# An antibody interface on a Dehalococcoides iron-sulfur protein

The surface this antibody Fv covers is a patchwork of short helices, loops and strands, together with part of the target's N-terminal tail. It offers charged side chains, small hydrophobic ones and exposed backbone. The target is an iron-sulfur cluster-binding protein from Dehalococcoides. All structures and outcomes here are computed predictions, judged at the interface, and none is measured.

Target sequence: MQSNNQTPAPRHNPGDFIPVINTSKCEGDGECTVACPNGVFEIYKLSAEEKSQLPFFARLKVSAHGSKQARLVHPERCEGCGTCVSACHEKAIKLKRTQNSG

Starting design: VH: QVQLQQSGPRLVRPSQTLSLTCAISGDSLKARFAMWSWIRQSPSRGLEWLGRTYVFYGQWDDYAVSVKSRITVNPDTSRNQFTLQLNSVTPEDTALYYCARLYQKKGGPGYFFDYWGQGTLVTVSS VL: QSALTQPASVSGSPGQSITISCTGTSSDVGYRDYVSWYQQHPDKAPKVLLYEVSKRPSGVSSRFSGSKSGNTASLTISGLQAEDQADYHCSSEDDNRQFVFGGGTKLTVL

Modelled complex:
């Protein structure tokens, strides 16, 4: 279903949700960084050591995309809007409600 | 080829609202890696980013702290254009106003202003 | 929201190399590699020369190069040509998603 009218995404208190990135699916394209209003994400290049920690097929996929991945640099700023989930072509991002223990 | 074409009045009275429009051709306001921005330039302050709007997979706006209480940037996807509204202007808002596309190259972490309108000199004077 | 610091003017002769500095803080220039450079000829809109400190968009001459150390970014123009005479602006996104520009540098080619 498509609409020309962009409905504002819901906002929650910062910290109620956190994005979770599936590194096996992430291609490092940067859609999440553009989509996020609060600067939660950064695209970075995995080191050789970080790549060695991945399962074999994940390592192949990551290398095919220039070894770039999204990571959380300011997860505390996430307002739970879901724009990053919708923007990610590879469906690599989900929002999870945090388990506030402190 | 992407072009940004600006329009709007060039003289505005103090306390009124400055209103400018930026029409996009050769691209869509909903471009995948783009945000749409307003920037102004004056001799005393140089280039000054005012705000941006994002309309791909949702909509949000972000504004410079200095003007946040007075500014609105409104996208219009049906006309493929976006507007600047700056309320309660004073002579200090006299400047050359640009619209620009703020673009992130695929796989990069940073953004840059890759397409600019030709500018509109707005004078705020009684 | 202080502007980034650039020299007001620089000059050079054709064929020389010049460097323009852009100094900010750890919250902007020093925060990430989000520095860009723009060339602006009289009565024209700015045109991007570099992004992410040192990367050139398609069509930008390799005579333009960039670097950063700490809170200072640099644009180097080698092999100066008459058409390089223009204003040059740096910019950075800060750690609060604000964009900050430098005050600009007028380059005169003698």
């Amino acid at each position: 279903m498509q609409s020309n009218n962009q409905t504002p995404a819901p906002r929650h208190n910062p910290g109620d949700f956190i994005p979770v990135i599936n590194t096996s699916k992430c291609e490092g394209d940067g859609e999440c960084t553009v989509a996020c209003p609060n600067g939660v994400f950064e695209i970075y290049k995995l080191s050789a050591e970080e790549k060695s920690q991945l399962p074999f097929f994940a390592r192949l996929k990551v290398s095919a995309h220039g070894s770039k991945q999204a990571r959380l640099v300011h997860p505390e700023r996430c307002e739970g809007c879901g724009t990053c989930v919708s923007a990610c072509h590879e469906k690599a991002i989900k929002l999870k409600r945090t388990q506030n223990s402190g | 080829q992407v072009q940004l074409q600006q329009s709007g009045p060039r003289l505005v009275r103090p306390s009124q609202t400055l209103s400018l429009t930026c029409a996009i051709s050769g691209d869509s306001l909903k471009a995948r890696f783009a945000m749409w921005s307003w920037i102004r330039q004056s001799p005393s302050r140089g280039l000054e980013w005012l705000g941006r709007t994002y309309v791909f997979y949702g909509q949000w706006d972000d504004y410079a702290v200095s003007v946040k209480s007075r500014i609105t940037v409104n996208p219009d996807t049906s006309r493929n254009q976006f507007t600047l509204q700056l309320n309660s202007v004073t002579p200090e808002d006299t400047a050359l106003y640009y619209c620009a596309r703020l673009y992130q190259k695929k796989g990069g972490p940073g953004y840059f202003f890759d397409y600019w309108g030709q500018g509109t000199l707005v004078t705020v004077s009684s | 929201q202080s502007a980034l610091t650039q020299p007001a003017s620089v000059s050079g002769s054709p064929g020389q190399s010049i460097t323009i500095s852009c100094t900010g803080t750890s919250s902007d220039v020093g925060y990430r590699d989000y520095v860009s450079w723009y060339q602006q000829h009289p009565d024209k809109a700015p045109k991007v020369l570099l992004y992410e400190v040192s990367k050139r968009p398609s069509g930008v001459s390799s005579r333009f190069s960039g670097s950063k150390s700490g809170n200072t970014a640099s644009l180097t123009i080698s092999g100066l040509q008459a058409e390089d005479q223009a204003d040059y602006h740096c910019s950075s996104e800060d750690d609060n998603r604000q964009f900050v520009f430098g005050g600009g540098t007028k380059l005169t080619v003698l």

Residues are numbered sequentially along each chain, without an antibody numbering scheme. Binder residues are marked heavy-chain or light-chain. Each variant is made from the running best and compared with it, beginning with the starting design.

## Around target Val34 and its neighbours

How do heavy-chain Tyr54Leu, Trp60Phe and Gln104Lys together affect complex formation?

Result: Complex formation is predicted to be strongly disfavoured. In the running best, heavy-chain Tyr54 rests against target Val34 and Ala35. Heavy-chain Trp60 covers target Ala35, Cys36 and Pro37 and hydrogen-bonds to the Ala35 backbone, while heavy-chain Gln104 bonds to target Thr33 and touches Val34. The variant cannot be placed reliably. Smaller side chains and the missing indole NH may loosen the fit, but no one substitution can be blamed.

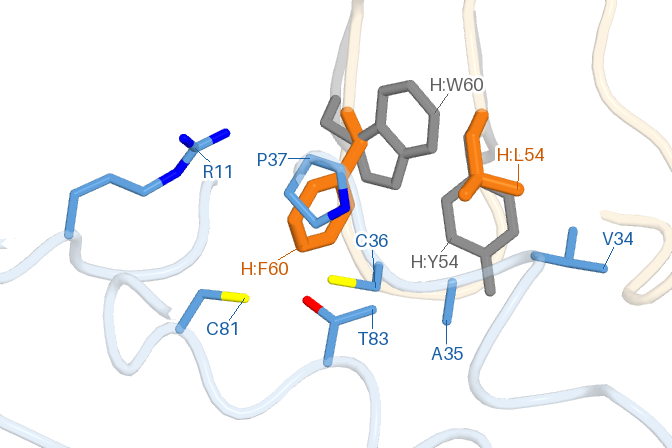
Heavy-chain Trp60Phe and Tyr54Leu are overlaid on the earlier pose near target Val34, Ala35 and Pro37, with old side chains gray, new ones orange and target residues blue. Each close-up shows one of several predicted models, with close polar atoms joined by dashes; the text goes by what most predictions agree on, which may be fewer bonds.

Does combining heavy-chain Arg32Leu and Tyr111Val with light-chain Arg97Gln improve affinity?

Result: No, predicted affinity drops sharply. Heavy-chain Arg32 forms a salt bridge with target Glu31, and heavy-chain Tyr111 bonds to the target Thr33 backbone while touching Val34. Light-chain Arg97 bonds to the backbone of target Cys36 and Pro37. The variant has no dependable model, and disruption at any of these sites could contribute.

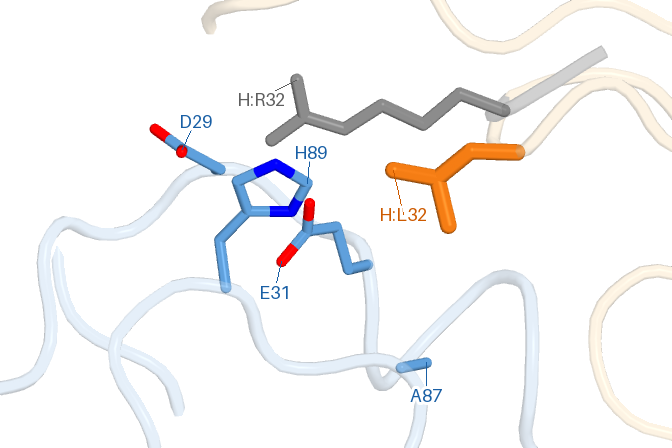
Heavy-chain Arg32Leu is overlaid on the earlier pose beside target Asp29, Glu31 and His89.

## The light-chain edge at target His74

Is light-chain Tyr31Thr likely to gain or lose affinity?

Result: Likely neither; predicted affinity holds. The tyrosine hydrogen-bonds to target His74, whereas the shorter threonine finds no consistent partner. Elsewhere, light-chain Asn96 gains a bond to target Arg77, and heavy-chain Trp60 loses its packing against target Ala35. The His74 bond appears dispensable or offset, and the substitution is not kept.

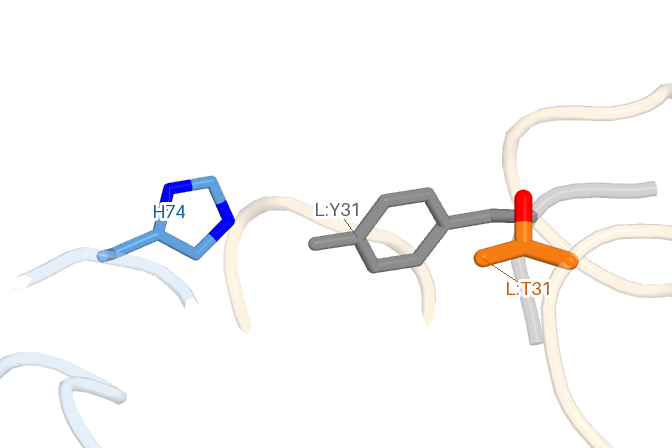
Light-chain Tyr31Thr is shown with target His74.

## The heavy-chain loops over target Asp29 to Ala35

What does heavy-chain Gly107Ile do to affinity?

Result: It reduces predicted affinity. This CDR-H3 glycine uses its backbone to hydrogen-bond with the backbone of target Asp29 and with target Lys68. The isoleucine's contacts are uncertain. Glycine allows close approach and unusual backbone angles, so a branched side chain plausibly interferes with both bonds.

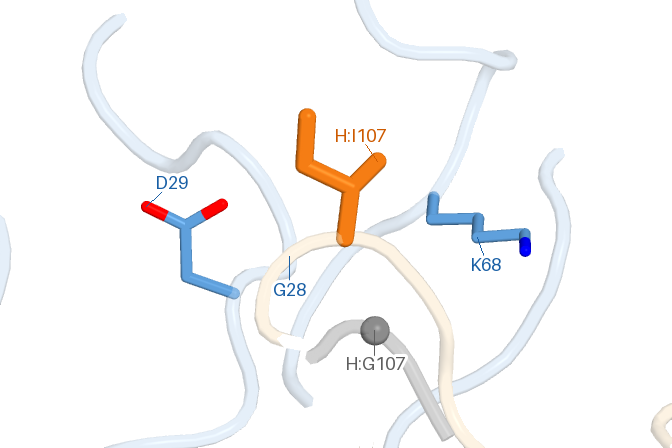
Heavy-chain Gly107Ile is shown with target Gly28, Asp29 and Lys68.

What outcome would you predict for complex formation with heavy-chain Tyr54Phe?

Result: Complex formation is predicted to be disfavoured. This CDR-H2 tyrosine lies against target Val34 and Ala35. Phenylalanine keeps the ring and lacks only the hydroxyl, yet the variant settles into no trustworthy pose. The hydroxyl seems to matter, although the tyrosine's contacts do not explain why.

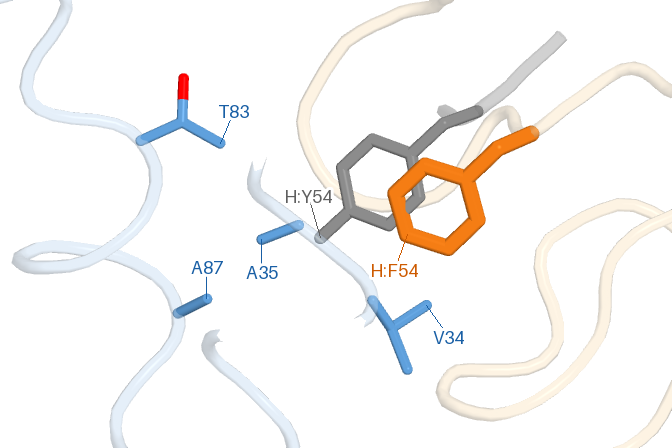
Heavy-chain Tyr54Phe appears among target Val34, Ala35, Thr83 and Ala87.

Can you tell whether heavy-chain Lys106Tyr improves affinity?

Result: It does not; modelled affinity falls steeply. The CDR-H3 lysine lies against target Asp29, and the tyrosine cannot be located with confidence. No salt bridge is modelled here, but a flexible, positive side chain probably suits this acidic neighbour better than a bulky neutral ring.

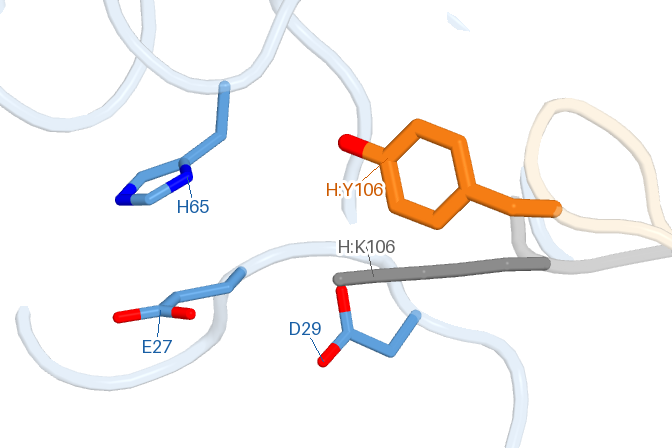
Heavy-chain Lys106Tyr is overlaid on the earlier pose near target Glu27, Asp29 and His65.

## The first loop of each chain

Is a variant with heavy-chain Arg32Lys and light-chain Tyr31Phe and Arg32Ile likely to gain or lose affinity?

Result: It is predicted to lose affinity. The original residues engage target Glu31, His74 and Glu42, respectively, and the new arrangement is unresolved. Lysine keeps the charge with less reach, phenylalanine lacks the hydrogen-bonding hydroxyl, and isoleucine cannot form the salt bridge to Glu42. Their separate costs are unknown.

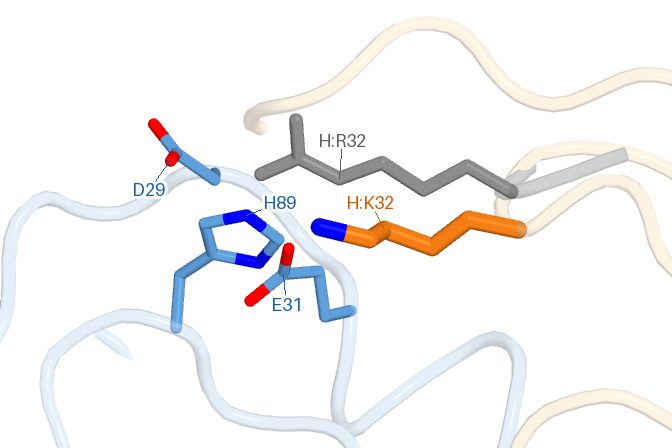
Heavy-chain Arg32Lys is overlaid on the earlier pose with target Asp29, Glu31 and His89.

What happens to affinity with heavy-chain Lys30Glu?

Result: Predicted affinity stays about the same. The lysine only grazes target Gln6, and the glutamate makes no lasting contact, while heavy-chain Phe56 picks up packing against target Ala87. A position this peripheral apparently tolerates even a reversal of charge. The running best is unchanged.

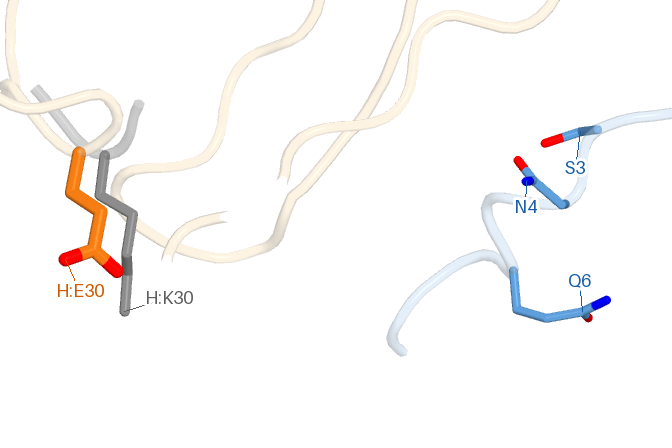
Heavy-chain Lys30Glu is shown near target Ser3, Asn4 and Gln6.

How does complex formation respond to heavy-chain Phe33Ile?

Result: It is predicted to be heavily disfavoured. The CDR-H1 phenylalanine spreads across target Asp29, Gly30 and Glu31, and no convincing complex emerges with isoleucine. Glycine leaves the target backbone exposed, which may suit a flat ring better than a shorter, branched side chain.

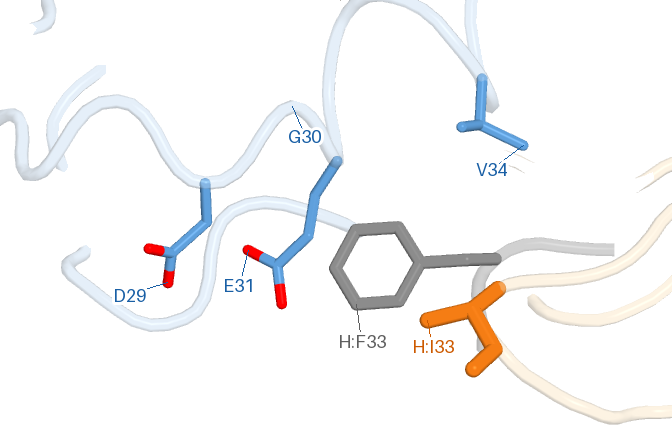
Heavy-chain Phe33Ile is overlaid on the earlier pose against target Asp29, Gly30, Glu31 and Val34.

## From target Val34 into the Pro37 loop

Does light-chain Arg97Gln on its own improve affinity?

Result: No, computed affinity drops a long way. This CDR-L3 arginine lies along target Pro37, Asn38 and Gly39 and hydrogen-bonds to the Cys36 and Pro37 backbone. The glutamine variant has no reliable pose. Arginine's length and multiple hydrogen-bond donors probably let it reach backbone carbonyls that glutamine cannot engage as well.

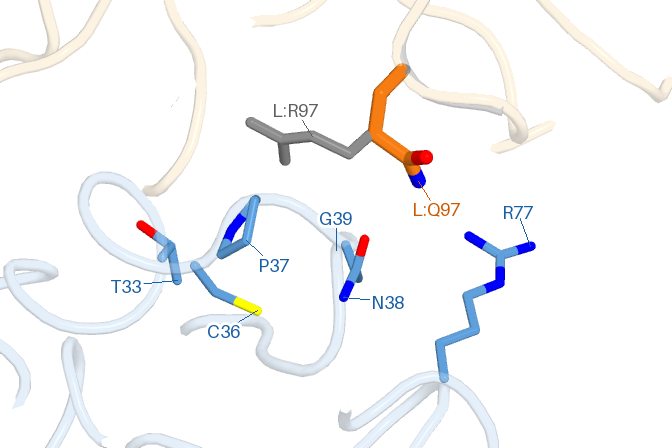
Light-chain Arg97Gln is overlaid on the earlier pose beside target Cys36, Pro37, Asn38 and Gly39.

Would you expect heavy-chain Met35Gln to gain or lose affinity?

Result: It is predicted to gain affinity. The CDR-H1 methionine simply presses against target Val34, whereas glutamine hydrogen-bonds to that residue's backbone. Heavy-chain Gln104 also gains a bond to the target Gly30 backbone. An amide of similar length seems to satisfy a polar group that methionine leaves unpaired. This variant becomes the running best.

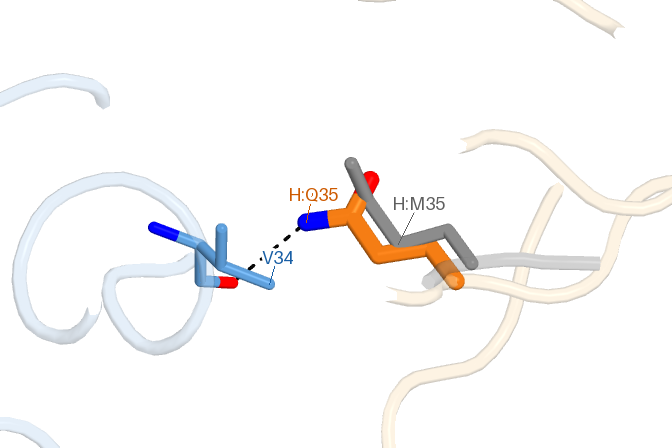
Heavy-chain Met35Gln is shown with target Val34.

What does heavy-chain Tyr54Leu alone do to affinity?

Result: It greatly reduces predicted affinity. The tyrosine sits against target Val34 and Ala35, and with leucine the binding geometry becomes uncertain. Since phenylalanine also fares worse here, hydrophobicity alone seems insufficient, and both ring and hydroxyl may contribute.

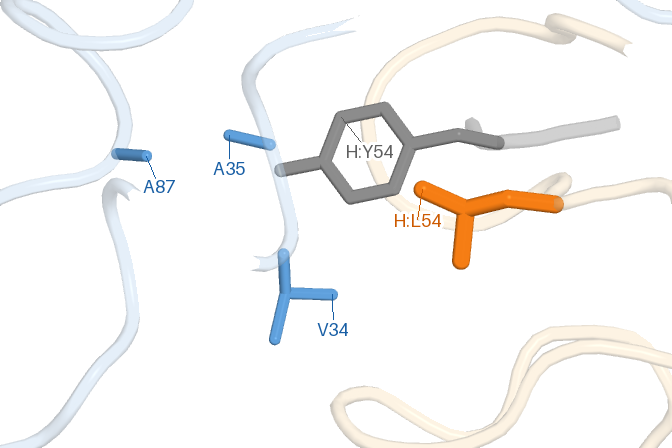
Heavy-chain Tyr54Leu appears with target Val34, Ala35 and Ala87.

## At target Arg77 and Glu31

What is the outcome of light-chain Asp95Gln for complex formation?

Result: It is predicted to leave complex formation essentially unaffected. Both residues hydrogen-bond to target Arg77 through their own backbone, which probably explains why changing the side chain and removing its charge matter little. The substitution is not carried forward.

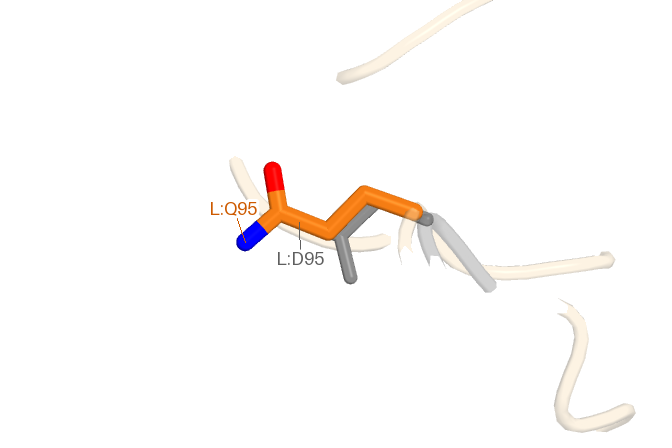
Light-chain Asp95Gln is shown with no target residue near enough to be drawn.

Is affinity improved by heavy-chain Arg32Ile?

Result: No, predicted affinity is much lower. The arginine both leans on target Glu31 and forms a salt bridge with it. The variant cannot be confidently positioned, but isoleucine has no charge to continue that pairing. The loss fits a need for charge and reach, as do the earlier combinations containing leucine or lysine here.

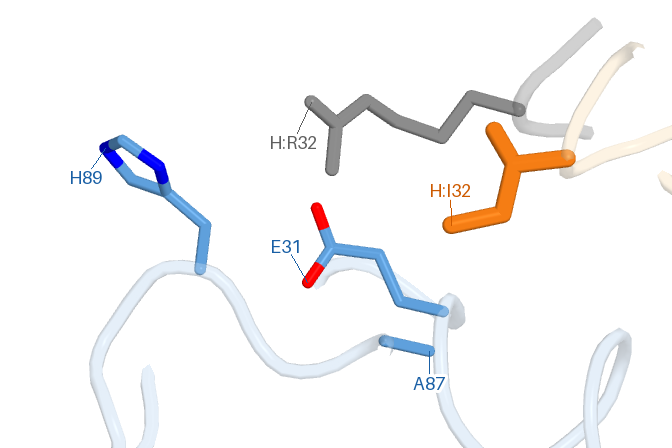
Heavy-chain Arg32Ile is shown beside target Glu31, Ala87 and His89.

## CDR-H2 and CDR-H3 along the target helices

Is heavy-chain Phe56Leu more likely to gain affinity or lose it?

Result: A large gain is predicted. The phenylalanine rests on target Ala87, while the leucine only brushes target Glu31. Nearby, heavy-chain Tyr57 gains packing against target Thr83, and heavy-chain Gln59 gains packing against target Gln6 and a backbone-to-backbone bond with Thr7. Heavy-chain Gln104 loses its bond to target Gly30. The benefit may be indirect, with a smaller residue letting its CDR-H2 neighbours settle closer. This variant, which retains heavy-chain Met35Gln, becomes the running best.

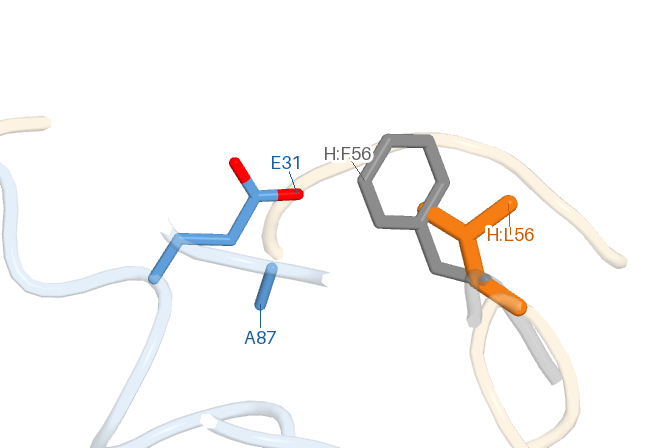
Heavy-chain Phe56Leu is shown with target Glu31 and Ala87.

What do heavy-chain Tyr54Leu, Gln104Leu and Tyr111Phe together do to affinity?

Result: They reduce predicted affinity severely. All three original residues touch target Val34. Heavy-chain Gln104 also bonds to target Thr33, and heavy-chain Tyr111 to the backbone of target Thr33 and Val34. The replacements have no side-chain hydrogen-bonding groups, and their placement is unclear. Tyr54Leu is damaging alone and could account for the loss, so little can be concluded about the other two.

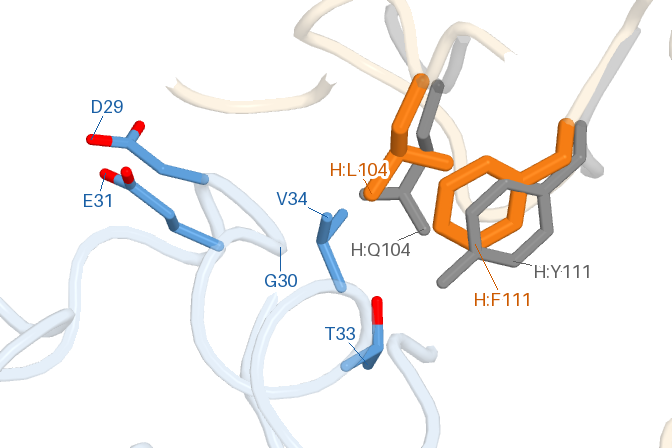
Heavy-chain Gln104Leu and Tyr111Phe are overlaid on the earlier pose near target Gly30, Thr33 and Val34.

How do heavy-chain Gln104Lys, Pro109Thr and Tyr111Phe together affect complex formation?

Result: Complex formation is predicted to be favoured. Lysine preserves the glutamine's bond to target Thr33 and its contact with Val34, and its charge may suit nearby target Asp29 and Glu31. Threonine sits against target Ile43, which the proline hardly reaches. Phenylalanine stays on target Val34 but gives up the tyrosine's bonds to the backbone. Elsewhere, heavy-chain Thr77 gains packing and a hydrogen bond with target Gln6, while heavy-chain Gln35 loses packing against target Val34. The gain belongs to the three substitutions as a set, and all are kept.

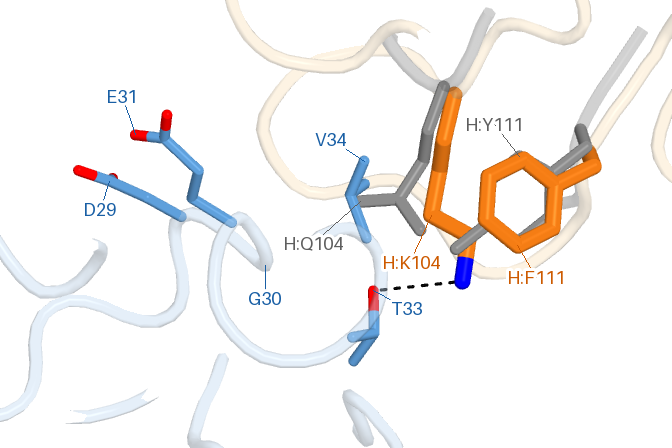
Heavy-chain Gln104Lys and Tyr111Phe appear with target Asp29, Glu31, Thr33 and Val34.

## The interface as a whole

The overall best design carries heavy-chain Met35Gln, Phe56Leu, Gln104Lys, Pro109Thr and Tyr111Phe. Its interface is modelled with confidence, and it is predicted to bind far better than the starting design.

Final design: VH: QVQLQQSGPRLVRPSQTLSLTCAISGDSLKARFAQWSWIRQSPSRGLEWLGRTYVLYGQWDDYAVSVKSRITVNPDTSRNQFTLQLNSVTPEDTALYYCARLYKKKGGTGFFFDYWGQGTLVTVSS VL: QSALTQPASVSGSPGQSITISCTGTSSDVGYRDYVSWYQQHPDKAPKVLLYEVSKRPSGVSSRFSGSKSGNTASLTISGLQAEDQADYHCSSEDDNRQFVFGGGTKLTVL

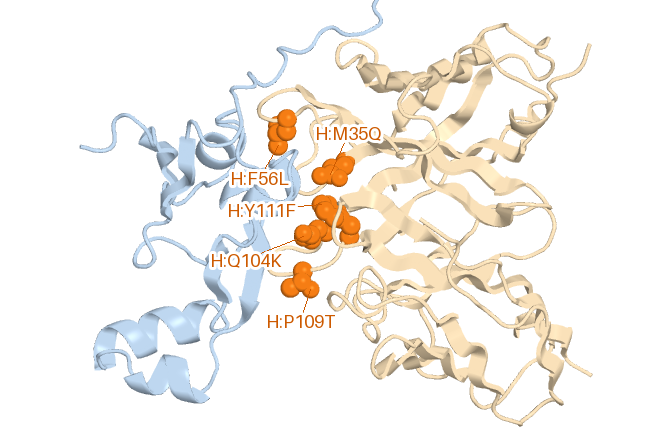
The whole final complex is shown with the target pale blue, the binder pale orange and the side chains that differ from the start as orange spheres.

At the target's acidic stretch from Asp29 to Glu31, the predictions favour long positive side chains at heavy-chain Arg32 and Lys106, a flat ring at heavy-chain Phe33 and an unhindered backbone at heavy-chain Gly107. Around target Val34 and Ala35, they favour heavy-chain Tyr54 with its hydroxyl, and an amide at heavy-chain Gln35 to pair with the backbone. The target's Pro37 loop is served by light-chain Arg97. Heavy-chain Trp60 and light-chain Arg32 also keep their contacts, though neither is tested alone.

The predictions further prefer leucine to phenylalanine at heavy-chain position 56, and heavy-chain Lys104, Thr109 and Phe111 as a group. Heavy-chain position 30 and light-chain positions 31 and 95 tolerate the changes tried. What the predictions advise against is neutralising heavy-chain Arg32, heavy-chain Lys106 or light-chain Arg97, trading the rings at heavy-chain positions 33 and 54 for aliphatic side chains, and adding bulk at heavy-chain Gly107.